Target, a nuclear transport factor 2 family protein from Streptomyces: MNDLLDLRRLVETYALAVDRKDRDLLGEVFTPDARLVVHRADGTVGRERTSAQERAQILDELAAFRHTFHLVGNHLADVDGSTATGVVYCLAHHYDADPRGSVDLVIPVRYEDDYVRTADGWRIAARTVHLLWHERRTYPAAGT

Starting antibody Fv: VH: EVQLLESGGGLVQPGGSLRLSCAASGFYFSFYYMNWVRQAPGKGLEWVSSISQRSNLIYYADSVKGRFTISRDNSKNTLYLQMNSLRAEDTAVYYCAGYEVLFYDIVWGQGTTVTVSS VL: DIQMTQSPSSLSASVGDRVTITCRSSQRVGYELNWYQQKPGKAPKLLIFVASKLDSGVPSRFRGSGSETDFTLTISGLQPEDSATYYCQQTKSWRWTFGGGTKVEIK

A model of the two together, with the target as the first chain:
């Protein structure tokens, strides 16, 4: 029971770290050699990251947006001793604005995770990121 | 229509300076990682420099580091390349190119010619 | 930097031929590889992105394949308008690198 809550906290901590652009917090979520890879709905494999430095590049990419918002939804986890697997549903918003208007790039995401228990708690050992589709929402400037 | 339009090329003497501009329209410029790529006469494509969306990551080819400065102004949808201490080997067509990393969308300009000659 | 080695440097073929161009990277790039067509005096035109996806409007006679370090561009049924120089490019690194180019000529 505590393991499932701890794993939920772990995956929500990832969302917080990327939205805050917090490099140290992001590093605490993963094992040192954790593999993070992006898959698209058509089965093509995108960027793969296997070090803390490579994974931190996510923060630089997301810094392009005025705000990001990773809403963690469903989390199905299966614990087996000191290891676990999980599936996470995330709705990711990427927002930018200027005086002429704003844009929100919305991506439904599914994570497929492998977790390991360490002396300092649970960590993500592998994450596959499935970008399922996207929608670009545009809004005119306020007052027009 | 998606467009990148370079300007500011011309003839300049060795040791001189030149500032290139690249004006973007038809897409959300601030979502794009921007690049300068050059092509010397009869040669292949050579990456020159890149700048992230909010200018927090900047990279240069070794051949131009210390002499060229990339910058961008997202409020004007414009990318710049300040070229100082120009050399004959900097003679090329200079292209700007935009890259959107989430969906791999790439946009190219038509190029502006820089000639470094006495 | 990730070095891109493209082969052959030039080739000559007849209309209707099948031609193959290869590109090797010095490090793994996953699927982050583009192919371009460039005609004299023109900007590079994207043909293939993420190793195998055709850009909008690109004829189906162009096909990209491969992953990691070894990539191939195939033109099946070569046409006169395919006379051009072709480049591969990796996008794995923020420091882009290009292959040396393959000039395709029609006999």
């Amino acid at each position: 029971m505590n393991d499932l809550l701890d794993l939920r906290r772990l995956v929500e901590t990832y969302a917080l770290a990327v939205d805050r652009k917090d490099r140290d917090l992001l590093g605490e979520v993963f094992t040192p050699d954790a593999r993070l890879v992006v898959h698209r709905a058509d089965g093509t494999v995108g960027r793969e990251r296997t070090s803390a430095q490579e994974r931190a590049q996510i923060l630089d990419e997301l810094a392009a947006f005025r705000h990001t918002f990773h809403l963690v939804g469903n989390h199905l986890a299966d614990v087996d001793g000191s290891t676990a697997t999980g599936v996470v549903y995330c709705l990711a918003h990427h927002y930018d604005a200027d005086p002429r208007g704003s844009v929100d790039l919305v991506i439904p995401v599914r994570y497929e995770d492998d977790y390991v228990r360490t002396a300092d708690g649970w960590r993500i050992a592998a994450r596959t990121v499935h970008l399922l589709w996207h929608e670009r929402r545009t809004y005119p400037a306020a007052g027009t | 229509e998606v467009q990148l339009l370079e300007s500011g090329g011309g003839l300049v003497q060795p040791g001189g300076s030149l500032r290139l501009s690249c004006a973007a329209s038809g897409f959300y410029f601030s979502f794009y990682y921007m690049n300068w790529v050059r092509q010397a006469p009869g040669k292949g494509l050579e990456w020159v420099s890149s700048i992230s969306q909010r200018s927090n990551l900047i990279y240069y080819a070794d051949s131009v580091k210390g002499r060229f400065t990339i910058s961008r102004d997202n409020s004007k949808n414009t990318l710049y390349l300040q070229m100082n201490s120009l050399r004959a080997e900097d003679t090329a067509v200079y292209y700007c190119a935009g890259y959107e990393v989430l969906f791999y969308d790439i946009v190219w300009g038509q190029g502006t010619t820089v000639t470094v000659s006495s | 930097d990730i070095q891109m080695t493209q082969s052959p440097s030039s080739l000559s073929a007849s209309v209707g031929d099948r031609v193959t161009i290869t590109c090797r990277s010095s490090q793994r790039v996953g699927y982050e590889l583009n192919w371009y067509q460039q005609k004299p005096g023109k900007a590079p035109k994207l043909l293939i992105f993420v190793a195998s996806k055709l850009d909008s409007g690109v004829p189906s006679r162009f096909r990209g394949s491969g992953s990691e370090t070894d990539f191939t561009l195939t033109i099946s049924g070569l046409q006169p308008e395919d006379s051009a120089t072709y480049y591969c490019q990796q996008t794995k690194s923020w420091r882009w690198t290009f292959g040396g180019g393959t000039k395709v000529e029609i006999k």

Binder residues are marked HC (heavy chain) or LC (light chain) and numbered sequentially along each; unmarked residues are the target's. The site mixes hydrophobic side chains (F65, V103, I107) with arginines (R40, R47, R136) and acids (E48, E61, D96). Every structure here, and every gain, loss or tie in binding, is computed rather than measured. Each trial is compared with the baseline, the best design so far.

Do HC Y28->F, HC L57->F and LC R28->L make the binder stickier?

Result: No, it is predicted to be less sticky. Originally, HC Y28 rests against V103 and R136, HC L57 touches D60, and LC R28 pairs with E48. The variant has no reliable pose, so removing that charge pair is only a possible cause.

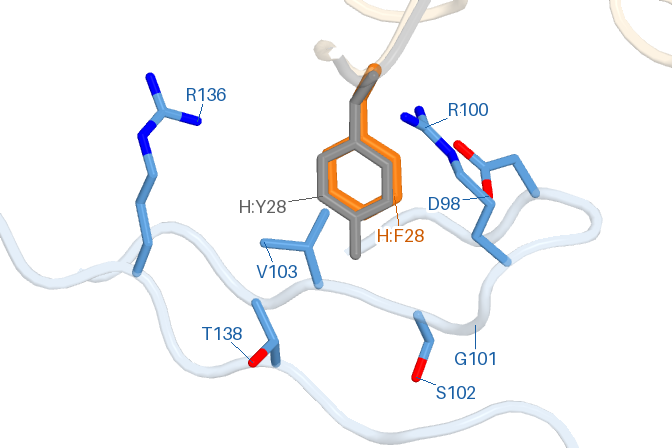
HC Y28->F near V103 and R136, with the old side chain gray, the new one orange and target residues blue. Dashes in these pictures mark polar contacts in a single prediction; the discussion ignores those that don't recur across predictions.

Might HC F31->I, HC Y104->F and LC K92->M be expected to weaken binding?

Result: Yes, poorer binding is expected. In the baseline, HC F31 meets F65 and V103, HC Y104 meets R40 and G46, and LC K92 hydrogen-bonds with R47 and E48. Again, the pose is too uncertain to explain the loss.

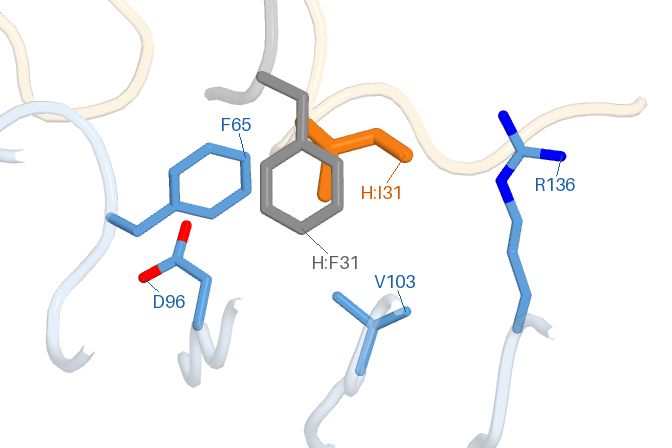
HC F31->I near F65, V103 and R136.

Should HC Y104->D with LC Y31->R bind worse than the baseline?

Result: No, it is predicted to bind better. In CDR-H3, a ring lying against R40 and G46 gives way to a carboxylate that forms salt bridges with R40 and R47. LC R31 keeps the tyrosine's contact with V45. Charge matching is the likely benefit, though neither swap is tested alone. Both enter the baseline.

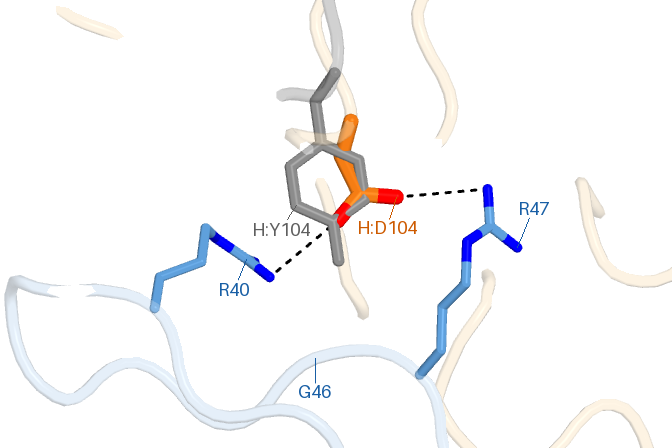
HC Y104->D with R40, G46 and R47.

What's the binding outcome of LC E32->D and LC T91->D?

Result: A predicted reduction. The shorter LC D32 still pairs with R47, and LC D91 adds a backbone hydrogen bond to it. However, LC R28 loses its bonds to T50 and E54, which may outweigh that addition.

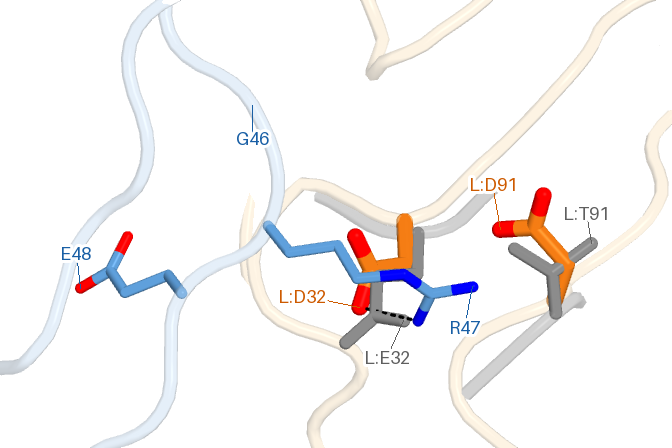
LC E32->D and LC T91->D near R47 and E48.

Do HC F31->E, HC R54->K and LC K53->N make the binder stickier?

Result: Yes, stickier in the model. HC E31, in CDR-H1, gives up contact with V103 and L105 but forms a salt bridge with R136. HC R54 sat near the like-charged R66, whereas the lysine pairs with D96. LC N53 trades a salt bridge with D42 for a hydrogen bond to the V45 backbone. Better-placed charges plausibly help, and all three swaps carry forward.

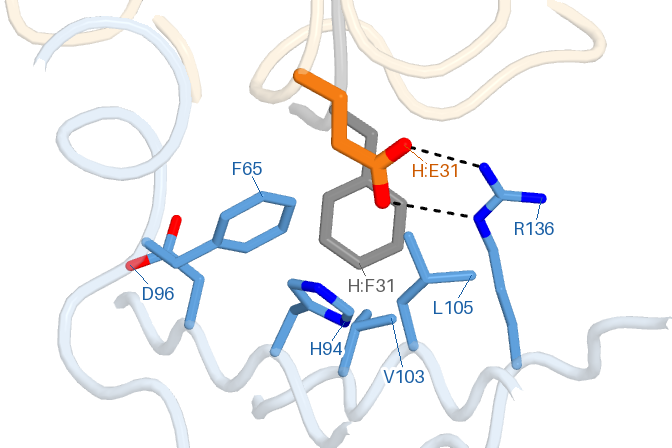
HC F31->E near F65, V103, L105 and R136.

Might HC E31->T and HC Y99->H be expected to bind more poorly?

Result: Yes, the prediction is poorer. Short, neutral threonine loses the F65 contact and the R136 salt bridge. HC H99 hydrogen-bonds to R47, which the tyrosine only grazed, but apparently cannot compensate.

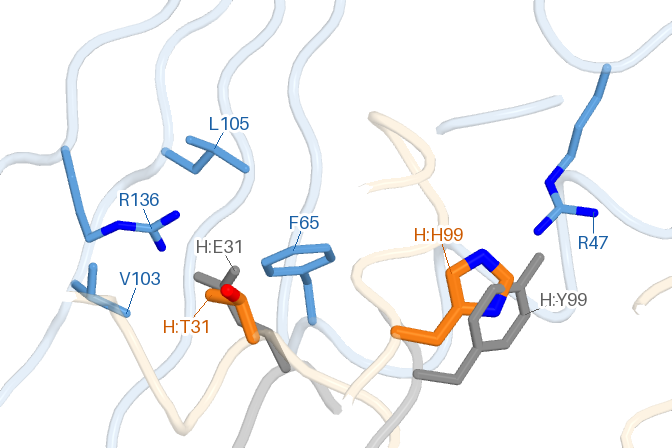
HC E31->T and HC Y99->H with R47, F65 and R136.

Should HC Y28->M with HC F103->N fall below the baseline?

Result: Yes, predicted binding is far worse. Two rings disappear: HC Y28 against V103 and R136, and HC F103 against L131 and H134. Small, polar asparagine seems ill suited to that hydrophobic patch, but without a dependable pose the cause stays open.

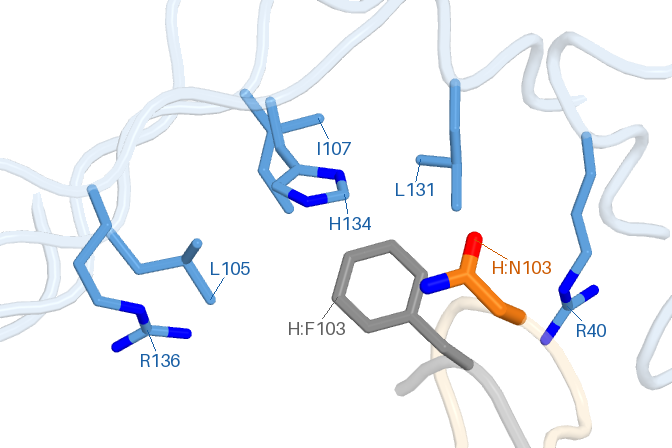
HC F103->N near I107, L131 and H134.

What follows from HC Y28->R and LC N53->Q?

Result: A reduction in modelled binding. HC R28 still reaches V103 but brings positive charge beside R136. The longer LC Q53 keeps T44 yet loses the V45 backbone bond. Hydrogen bonds from the HC framework to R100 also vanish, and any of these changes could contribute.

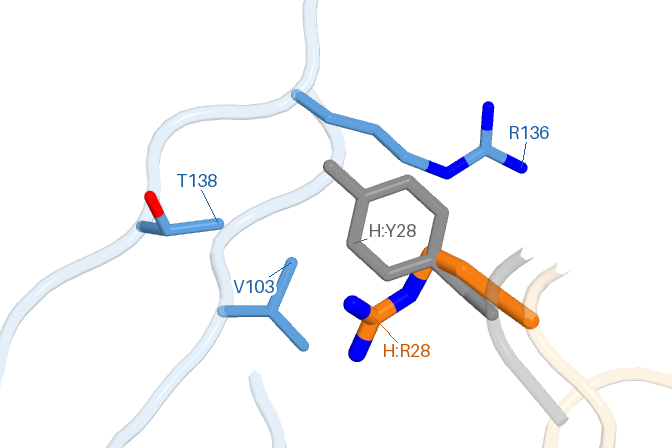
HC Y28->R with V103, R136 and T138.

Does LC K92->Y make the binder stickier?

Result: Yes, it is predicted to be stickier. In CDR-L3, lysine's salt bridge with E54 becomes a hydrogen bond plus close packing from tyrosine. LC R28 also regains its bonds to T50 and E54, so the acid appears to gain a ring without forfeiting a charged partner. This lone swap earns the credit and is kept.

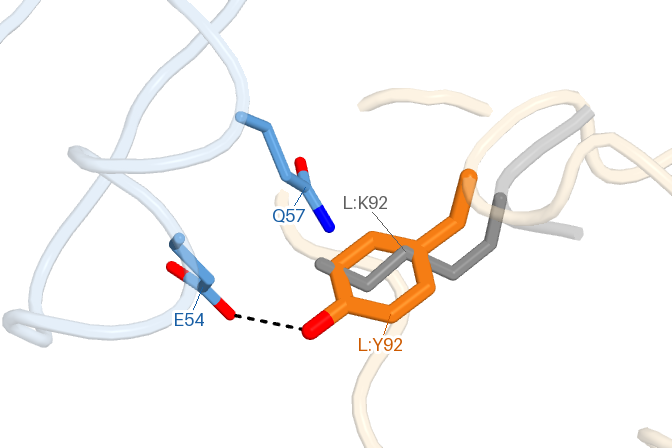
LC K92->Y beside E54 and Q57.

Might LC E32->D, LC N53->K and LC T91->F be expected to weaken binding?

Result: Yes, much poorer binding is expected. LC D32 retains its R47 salt bridge, and LC K53 exchanges the V45 bond for pairing with D42. Bulky LC F91 presses against R47, while HC Y99 and HC D104 lose their bonds to it, suggesting that the ring disturbs the arginine's other partners.

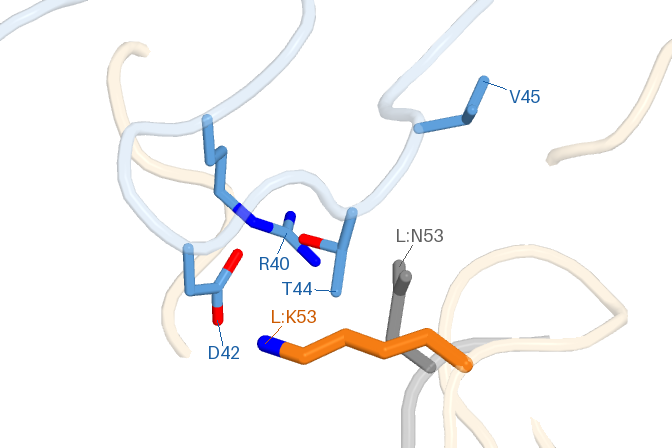
LC N53->K near D42, T44 and V45.

Should HC L57->Y with LC A51->L bind worse than the baseline?

Result: No, the model says better. Neither position, in CDR-H2 and CDR-L2 respectively, touches the target consistently before or after. HC Y28 recovers contact with V103 and LC R31 bonds to the V45 backbone, so the effect may be indirect; the contacts do not settle it. Both swaps stay.

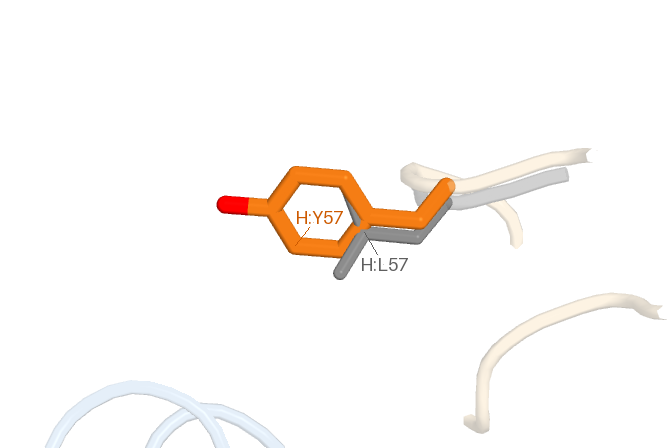
HC L57->Y, with no target residue close enough to draw.

What's the binding outcome of HC Y33->I and LC G30->N?

Result: No meaningful shift is predicted. HC position 33 stays out of steady contact. LC N30 adds hydrogen bonds, absent with glycine, to E54 and the E48 backbone, but LC E32 loses its R47 salt bridge, perhaps cancelling the gain. The baseline stands.

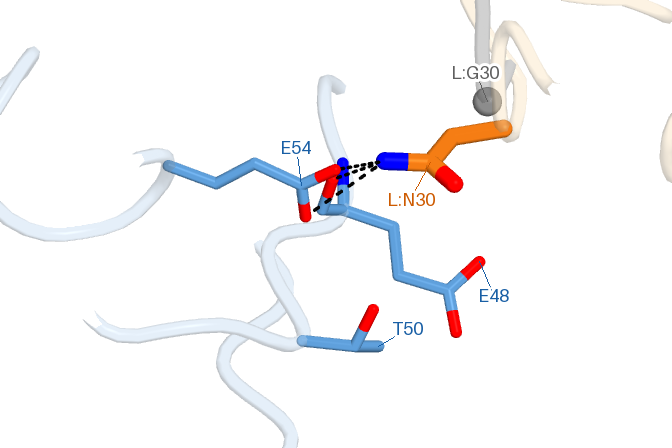
LC G30->N with E48, T50 and E54.

Do LC E32->D and LC T91->D make the present baseline stickier?

Result: No, about equally sticky in the model. Both aspartates now pair with R47, while HC V101 loses touch with it. This same pair fared worse earlier, so context evidently matters. Neither swap is kept.

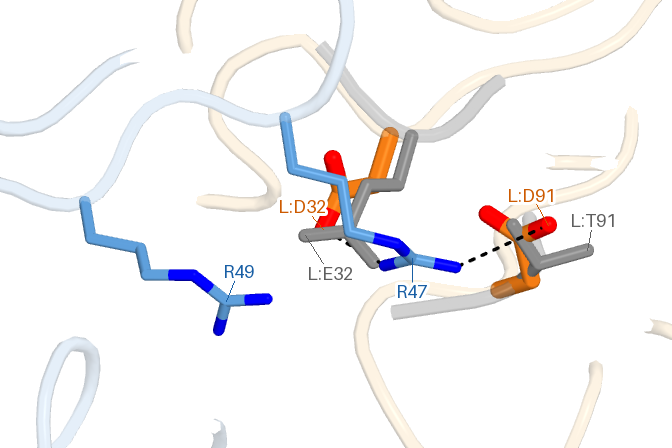
LC E32->D and LC T91->D near R47 and R49.

Might HC V101->P with LC E32->D be expected to bind more poorly?

Result: No; predicted binding is similar. Proline keeps the valine's contact with E61 but not R47, and LC D32 touches R47 without a salt bridge. A new contact between LC V50 and R47 may offset this. The baseline is unchanged.

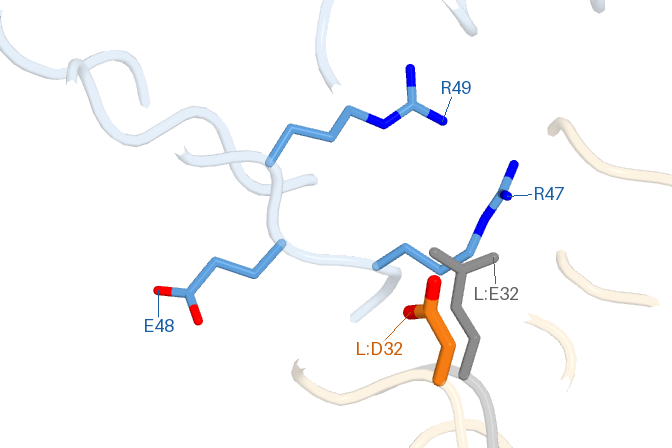
LC E32->D beside R47, E48 and R49.

Should HC Y99->L with LC T91->D rank below the baseline?

Result: No, it is computed to be about the same. Leucine cannot supply the tyrosine's hydrogen bond to R47, but LC D91 gains a salt bridge there. One partner seems to replace another, and neither swap carries forward.

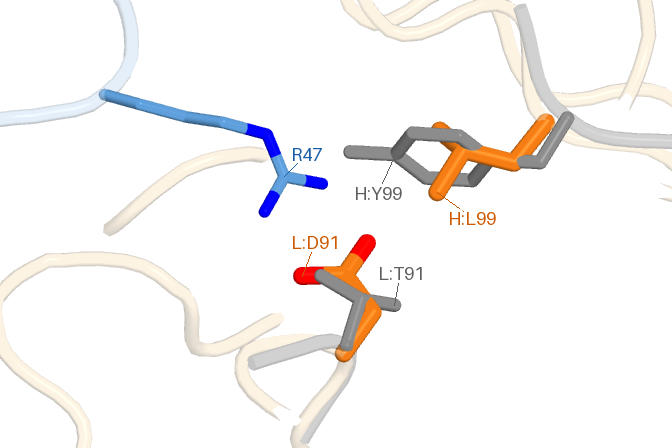
LC T91->D and HC Y99->L around R47.

What comes of HC Y28->E and LC R28->K?

Result: A predicted reduction. Although its charge complements R136, HC E28 only brushes that residue and V103, where tyrosine fitted closely. LC K28 keeps the T50 hydrogen bond but loses the E54 salt bridge. Either loss could be responsible.

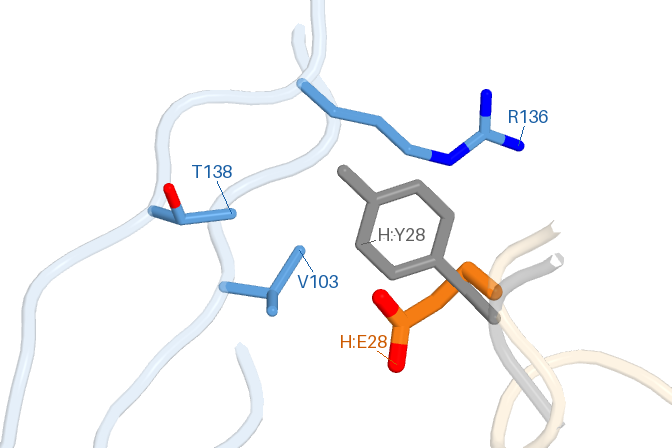
HC Y28->E near V103, R136 and T138.

The best design carries HC F31->E, HC R54->K, HC L57->Y, HC Y104->D, LC Y31->R, LC A51->L, LC K53->N and LC K92->Y. It is predicted to bind far better than the start, with a confidently modelled interface.

Final design: VH: EVQLLESGGGLVQPGGSLRLSCAASGFYFSEYYMNWVRQAPGKGLEWVSSISQKSNYIYYADSVKGRFTISRDNSKNTLYLQMNSLRAEDTAVYYCAGYEVLFDDIVWGQGTTVTVSS VL: DIQMTQSPSSLSASVGDRVTITCRSSQRVGRELNWYQQKPGKAPKLLIFVLSNLDSGVPSRFRGSGSETDFTLTISGLQPEDSATYYCQQTYSWRWTFGGGTKVEIK

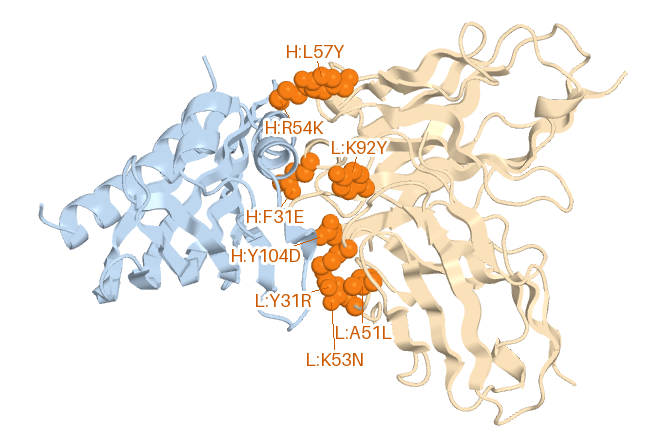
The whole final complex, target pale blue and binder pale orange, with side chains that differ from the start as orange spheres.

For this target, the predictions favor acids facing its arginines: HC D104 at R40 and R47, LC E32 at R47, and HC E31 at R136. They favor basic partners for its acids, HC K54 at D96 and LC R28 at E54, with LC Y92 alongside the latter. Rings suit the hydrophobic patches, with HC Y28 against V103 and R136, and HC F103 against I107, L131 and H134. LC N53 and LC R31 supply hydrogen bonds to the backbone around V45.

The predictions discourage replacing those HC rings, putting positive charge beside R136, or crowding R47 with a ring at LC position 91, while an extra acid there brings no net gain. Most swaps come in groups, so these preferences are inferences, and only LC K92->Y shows its predicted benefit alone.